# Recognizing the protein component of ribonuclease P

A phenylalanine on a helix, a large hydrophobic ring among mostly polar neighbours, distinguishes this site on the ribonuclease P protein component from Flavobacteriales. Beside it lie several strands and a lysine-rich loop. The binder is a helical miniprotein of 91 residues. All structures and binding effects described here are computed, and none is measured.

Target sequence: MKLTFGKNEKLKSRKAFDELFSDGKTFVSHPIRFVYKIKPKADYNIRVGVSVGKKKFKYAVDRNLLKRRAKEAYRLNKLLLEPNENYSVDLVMIYTSTKHQPFEVIEQSVKTLLEKLNEAIQTKKD

Starting binder: NGEEEKKERARRRYIMEKGSARRIVGNFRKMARRLFAEGKISEELKNEGLAKVGKLAEKAEKQGVEDFDFEEFLVQYFDIQDAFREKAAQQ

Here is the predicted structure of the unmutated complex.
Amino acid sequence: MKLTFGKNEKLKSRKAFDELFSDGKTFVSHPIRFVYKIKPKADYNIRVGVSVGKKKFKYAVDRNLLKRRAKEAYRLNKLLLEPNENYSVDLVMIYTSTKHQPFEVIEQSVKTLLEKLNEAIQTKKD
Amino acid sequence: NGEEEKKERARRRYIMEKGSARRIVGNFRKMARRLFAEGKISEELKNEGLAKVGKLAEKAEKQGVEDFDFEEFLVQYFDIQDAFREKAAQQ
């Protein structure tokens, strides 16, 4: 399986964001928070978005750097999510630190959170 | 010009994010009241949740386009939601 992050894996729908933020569940591993919703299987496996707050990071170049680090951490470790034929997932990764954390710190947090998310997906009962 | 378009995009994003924040707060209030009406949580837990989300909502309503941070709002909201759900599971 290739370690890619294609268009079909990017969370873009306002409806999906609204649903996710209304009643999504969350896992935290500083500096990352996952907000996620496990849904009946649709025409995708997972959709991922990233948010970085404007108050803590006023310049877009800083926010884009942190978004790229979180996306890369996801892309390199997404195989921690085992295939599931019953569910699709919407996910937003929120960067919660006031500092530019190095990639290795962000990656460890994303790995930890992906393991928790996989457990939640594979143990979900309808 | 470019600067005026940037300001207009910022205002549109702000309006959208404020709308989302209001819906998130409203949905939490409905859920807390429903769980109490169904006997699934205590009145004390309902009132605690409503008070915490109410303070968050008041803060958000006072913030304008220059100081409202939707991502920070989400972090604070999910901290409230997590604590509320954890206490509800204990009842």

Binder helices 1 and 3 meet at that phenylalanine, the target's Phe21, while the loop before helix 3 runs along the lysine-rich loop. Each design mutates the baseline, the best binder so far, and is compared with it.

## 1. Asp79→Tyr + Arg85→Leu

In binder helix 3, Asp79 forms a salt bridge with target Arg33, and Arg85 grazes target Asp23, Gly24 and Lys25. With both replaced, predicted binding is weaker, and no reliable pose emerges. Tyrosine cannot keep the charge pair, a plausible cost, but either mutation could be responsible.

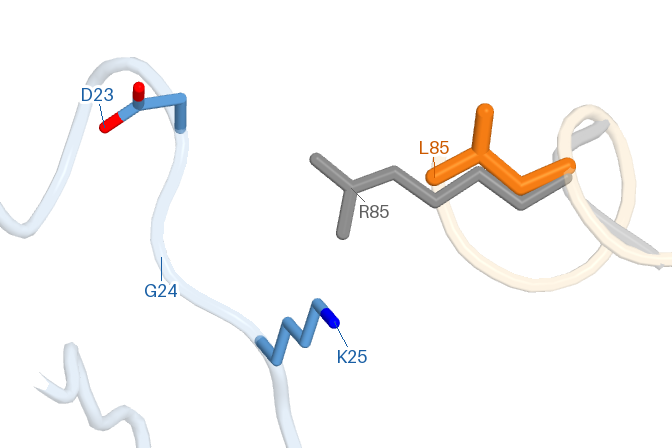
Arg85→Leu, overlaid on the baseline pose, with the old side chain gray, the new one orange, and target Asp23, Gly24 and Lys25 blue. Throughout, dashed lines are the polar contacts of just the one model drawn; the description keeps to bonds found in a majority of the models.

## 2. Glu71→Asp + Glu72→Lys

Early in helix 3, Glu71 rests on target Ser51, Val52 and Gly53, while Glu72 pairs with target Lys56. Predicted binding weakens, and the binder's placement becomes uncertain. The shorter aspartate may fit less well, and the new lysine may be repelled by the positive loop.

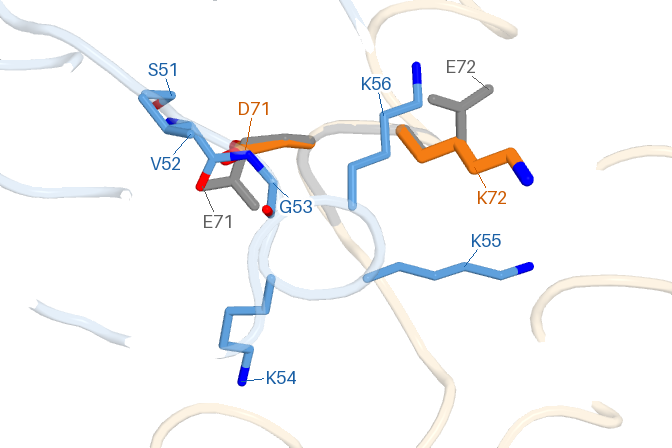
Glu71→Asp + Glu72→Lys, overlaid on the baseline pose beside target Ser51 through Lys56.

## 3. Asp69→Leu + Phe78→Met

Asp69, in the binder's loop, lies against target Gly53 and Lys55 and hydrogen-bonds to the backbone of Lys54 and Lys55. Phe78, in helix 3, touches target Phe21, Thr26, Arg33 and Val35. This pair gives weaker predicted binding and no dependable pose. Leucine's side chain cannot hydrogen-bond, which may matter, although the ring is lost at the same time.

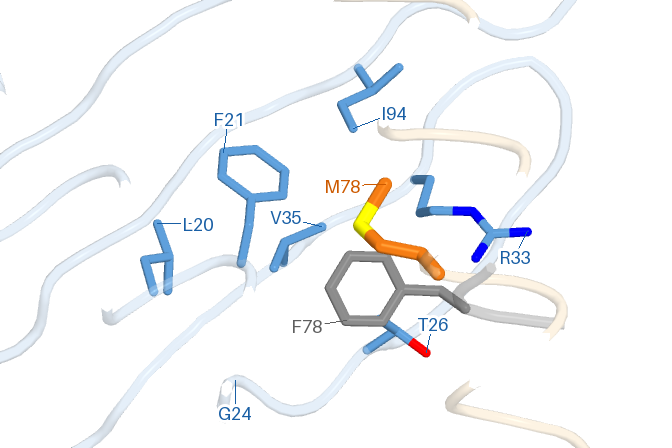
Phe78→Met among target residues including Phe21, Thr26, Arg33 and Val35.

## 4. Ile24→Phe + Asp69→Tyr

Ile24, in helix 1, leans on target Phe21, and Asp69 holds the backbone of the target's loop. Binding is predicted to be weaker, with no settled arrangement of the chains. Both aromatic replacements may be too bulky for the available space.

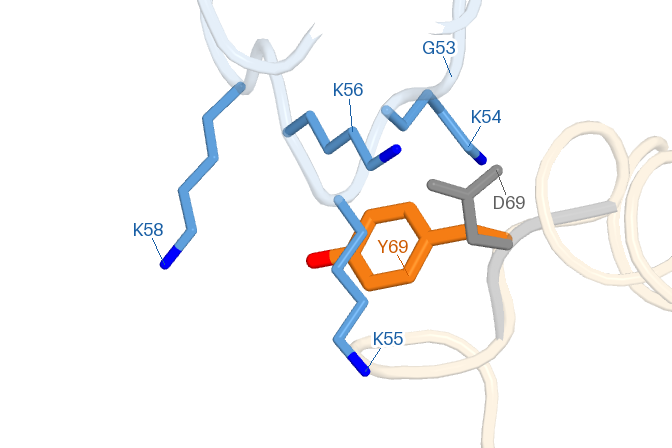
Asp69→Tyr, overlaid on the baseline pose near target Gly53, Lys54, Lys55 and Lys56.

## 5. Asp69→Leu + Tyr77→His

Asp69, the partner of target Lys54 and Lys55, now changes alongside Tyr77 of helix 3, which brushes target Phe21 and Ser22. The result is weaker predicted binding and an unresolved pose. Recurring losses suggest that the aspartate is useful, though it has not been changed alone.

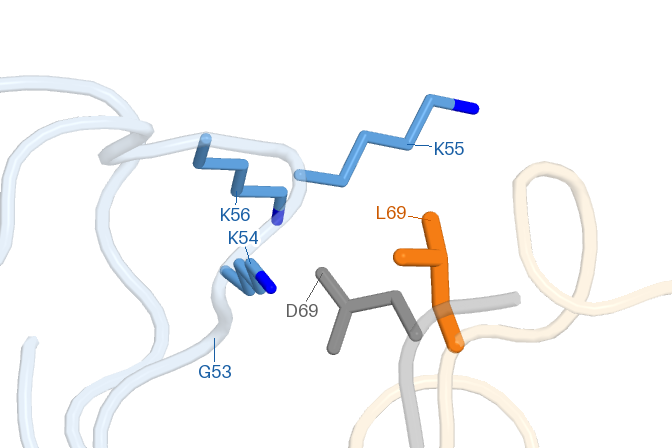
Asp69→Leu beside target Gly53 through Lys56.

## 6. Glu72→Ser + Asp82→Glu

These helix 3 acids form salt bridges, Glu72 with target Lys56 and Asp82 with target Arg33. Predicted binding is about the same, and the baseline stays. Ser72 finds no lasting partner, and Glu82 only skims target Thr26. Neither bridge appears essential, perhaps because water competes for exposed charges, or because a new hydrogen bond from binder Tyr77 to the backbone of target Ser22 compensates.

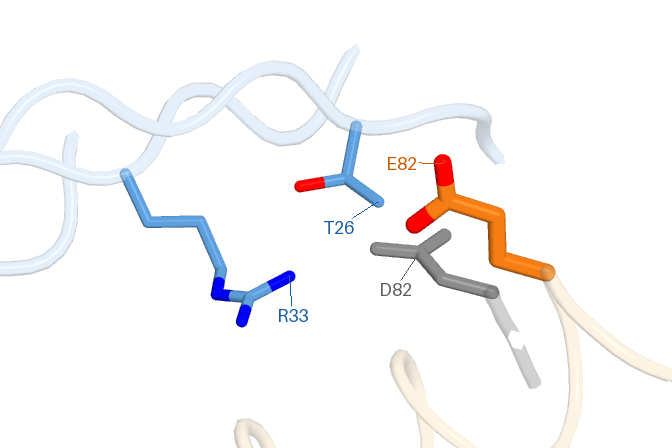
Asp82→Glu with target Thr26 and Arg33.

## 7. Asp69→Gln + Glu71→Gln

Between them, binder Asp69 and Glu71 cover the target from Ser51 to Lys55. Converting both to amides makes predicted binding weaker and leaves the pose in doubt. Glutamine can still hydrogen-bond, so lost negative charge near the lysines, or extra length at position 69, may be the cause.

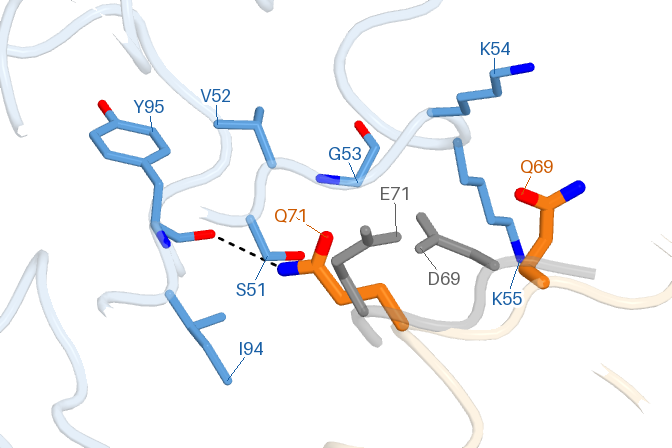
Asp69→Gln + Glu71→Gln with target Ser51 through Lys55, Ile94 and Tyr95.

## 8. Met16→Asp + Arg85→Asn

Met16, in helix 1, lies against target Arg14, while Arg85 lightly touches target Asp23 through Lys25. Predicted binding is weaker, and the binder cannot be placed with confidence. An acid near an arginine looks attractive, but aspartate may be too short and polar to replace methionine's packing. Shortening residue 85 could also contribute.

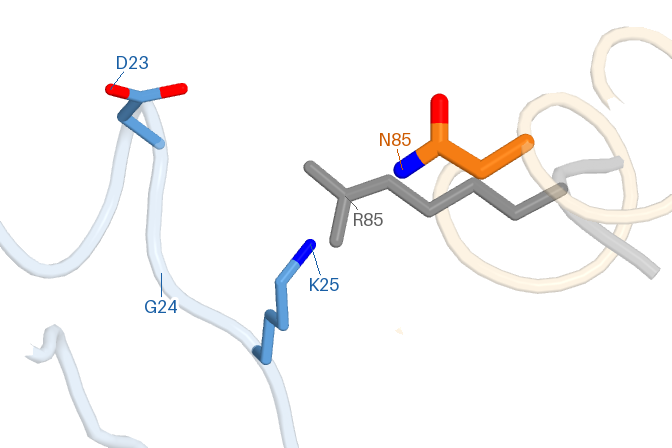
Arg85→Asn near target Asp23, Gly24 and Lys25.

## 9. Gln81→Leu

Gln81, in helix 3, makes glancing contact with target Ser22, Asp23 and Gly24. Predicted binding is stronger, and this design becomes the baseline. Leu81 itself hardly touches the target, but binder Tyr77 and Arg85 gain hydrogen bonds to the backbone of target Ser22 and Asp23, respectively. Leucine favors helices and may help position these neighbours, each one turn away.

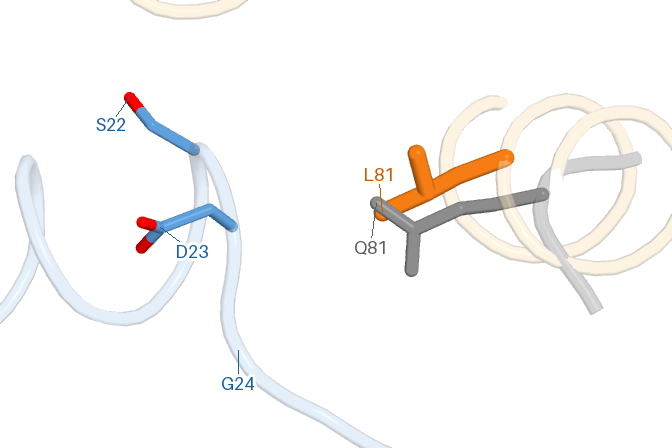
Gln81→Leu beside target Ser22, Asp23 and Gly24.

## 10. Leu74→Val + Phe78→Leu

In the middle of helix 3, Leu74 contacts target Phe21 and Ile94, and Phe78 contacts target Phe21, Gly24, Thr26 and Val35. With both side chains reduced in size, predicted binding is much stronger. Both mutations join Leu81 in the baseline.

Val74 keeps only target Phe21, and Leu78 only target Val35. Elsewhere, binder Ser20 gains a hydrogen bond to target Arg14, the backbone of binder Ala10 bonds to target Lys54, and binder Val75 meets target Arg33, although a few other contacts lapse. Smaller hydrophobic residues may let the whole binder seat better, but their separate contributions are unknown.

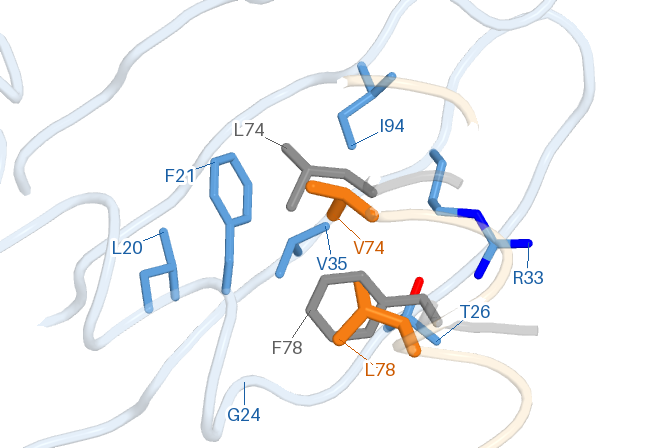
Leu74→Val + Phe78→Leu facing target Phe21, Thr26, Arg33, Val35 and Ile94.

## 11. Ala10→Glu + Ser20→Phe

In helix 1, Ala10 bonds through its backbone to target Lys54, and Ser20 hydrogen-bonds to target Arg14 and Asp18. Weaker predicted binding follows. Glu10 just reaches the lysine, while Phe20 packs against target Phe17, Asp18 and Phe21, and binder Met16 loses target Arg14. The added packing probably fails to repay the lost hydrogen bonds.

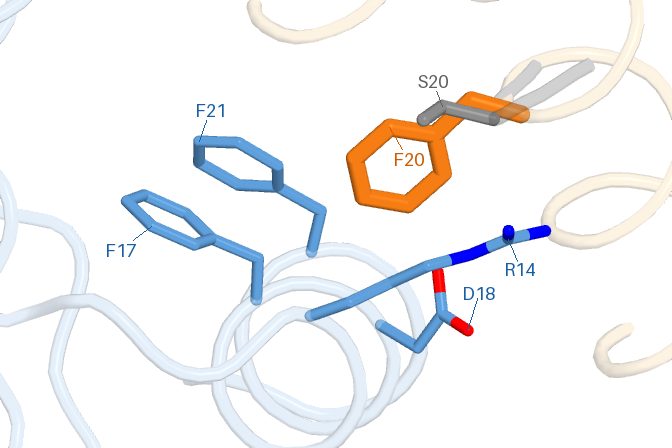
Ser20→Phe with target Arg14, Phe17, Asp18 and Phe21.

## 12. Phe70→Thr + Asp79→Trp

Phe70, at the start of helix 3, rests on target Phe21, and Asp79 pairs with target Arg33. Predicted binding is much weaker, with no trustworthy pose. Exchanging a salt bridge for a bulky ring is a likely cost, consistent with design 1, and removing the phenylalanine may add to it.

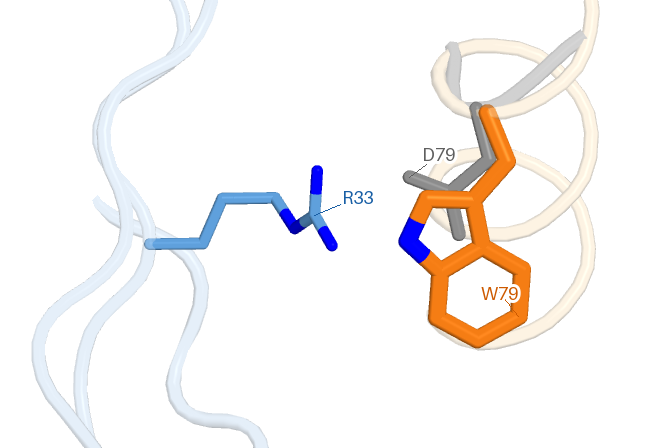
Asp79→Trp, overlaid on the baseline pose beside target Arg33.

## 13. Ile24→Leu + Phe70→Met

Binder Ile24 and Phe70 both contact target Phe21. Replacing them with other hydrophobic residues yields weaker predicted binding. Leu24 keeps that contact and adds target Ser22, whereas Met70 has no consistent partner. Target Lys54 exchanges binder Ala10 and Arg13 for a salt bridge with binder Glu17. These mixed changes do not clearly explain the result.

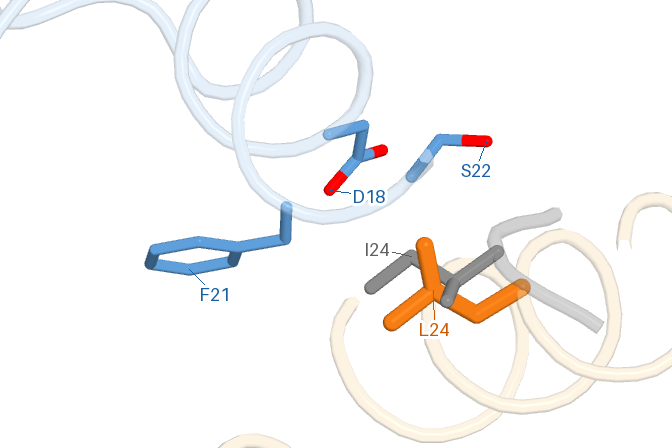
Ile24→Leu near target Asp18, Phe21 and Ser22.

## 14. Ile24→Ser + Leu81→Asp

In the baseline, Ile24 sits against target Phe21 and Leu81 against target Asp23. Binding is predicted to be far weaker, and no well-defined complex emerges. Serine probably leaves the ring less covered, while the new aspartate would face a like charge.

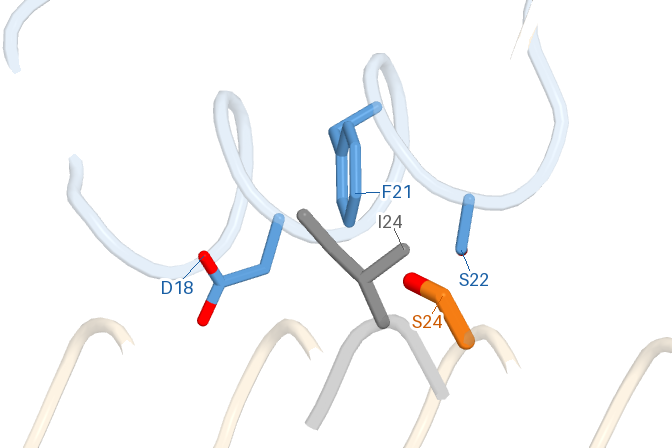
Ile24→Ser near target Asp18, Phe21 and Ser22.

## 15. Phe70→Asn + Glu71→His

Binder Phe70 touches target Phe21, while Glu71 hydrogen-bonds to target Ser51 and lies along Ser51, Val52, Gly53 and Ile94. Predicted binding is essentially unchanged, so neither mutation is kept. Asn70 makes no steady contact, but His71 preserves the Ser51 bond and adds bonds to the backbone of target Gly53 and Tyr95. A gain may offset a loss, or both positions may be tolerant.

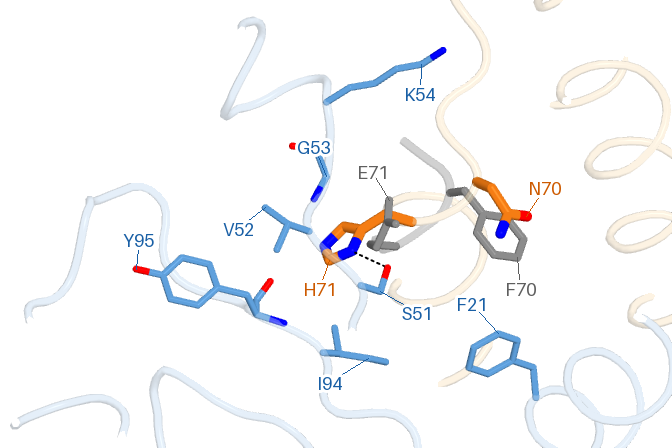
Phe70→Asn + Glu71→His with target Phe21, Ser51 through Lys54, Ile94 and Tyr95.

## 16. Ala10→Glu + Glu71→Thr

The backbone of binder Ala10 bonds to target Lys54, and Glu71 bonds to target Ser51 while covering its neighbours. Predicted binding is stronger, and both mutations are carried forward.

Thr71 retains the hydrogen bond and the packing on target Ser51 through Gly53. Glu10 only grazes target Lys54, which now bonds to the backbone of binder Val65 and Phe68. Binder Arg13 also no longer sits near the like charge of target Arg63. Compact threonine may let the loops fit together better, and Glu10 may suit the positive surroundings. Neither is tested alone, and design 11 shows that Glu10 does not guarantee a gain.

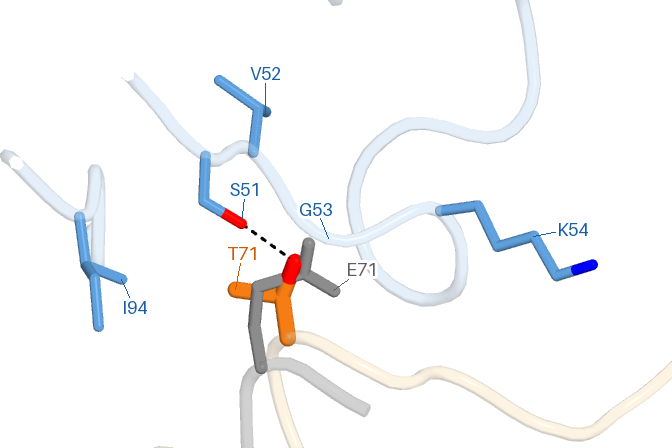
Glu71→Thr against target Ser51 through Lys54 and Ile94.

## What the target asks of a binder

Design 16 is the best overall, carrying Ala10→Glu + Glu71→Thr + Leu74→Val + Phe78→Leu + Gln81→Leu. Its interface is confidently modelled, and its predicted binding is much stronger than that of the starting binder.

Final binder: NGEEEKKERERRRYIMEKGSARRIVGNFRKMARRLFAEGKISEELKNEGLAKVGKLAEKAEKQGVEDFDFTEFVVQYLDILDAFREKAAQQ

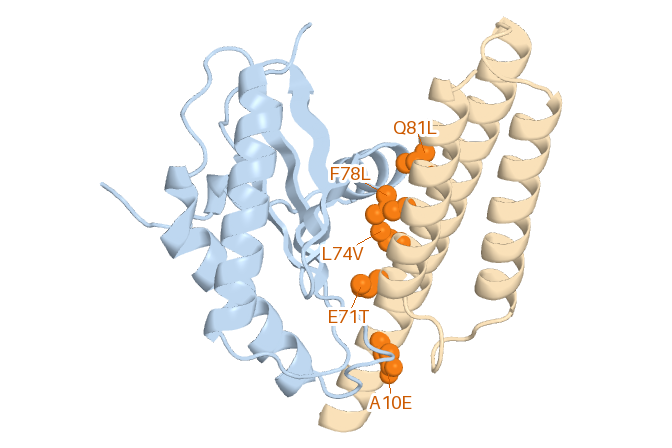
The final complex, with the target pale blue, the binder pale orange, and side chains that differ from the start as orange spheres.

The predictions favor a hydrophobic centre of moderate bulk. Binder Ile24, Phe70 and Val74 surround target Phe21, while binder Leu78 covers target Thr26 and Val35. The largest gain comes from reducing positions 74 and 78 together. At the edge, leucine is preferred to glutamine at binder position 81.

Around this centre, the predictions favor compact polar side chains: binder Ser20 for target Arg14 and Asp18, binder Thr71 for target Ser51, binder Asp69 for the backbone of the lysine-rich loop, and binder Asp79 for target Arg33. The salt bridges from binder positions 72 and 82 appear more dispensable.

The changes to avoid are large rings at binder positions 20, 69 and 79, a small polar residue at 24, and like charges facing target Asp23 or Lys56. Because these cautions come from paired mutations, each remains an inference about the individual position.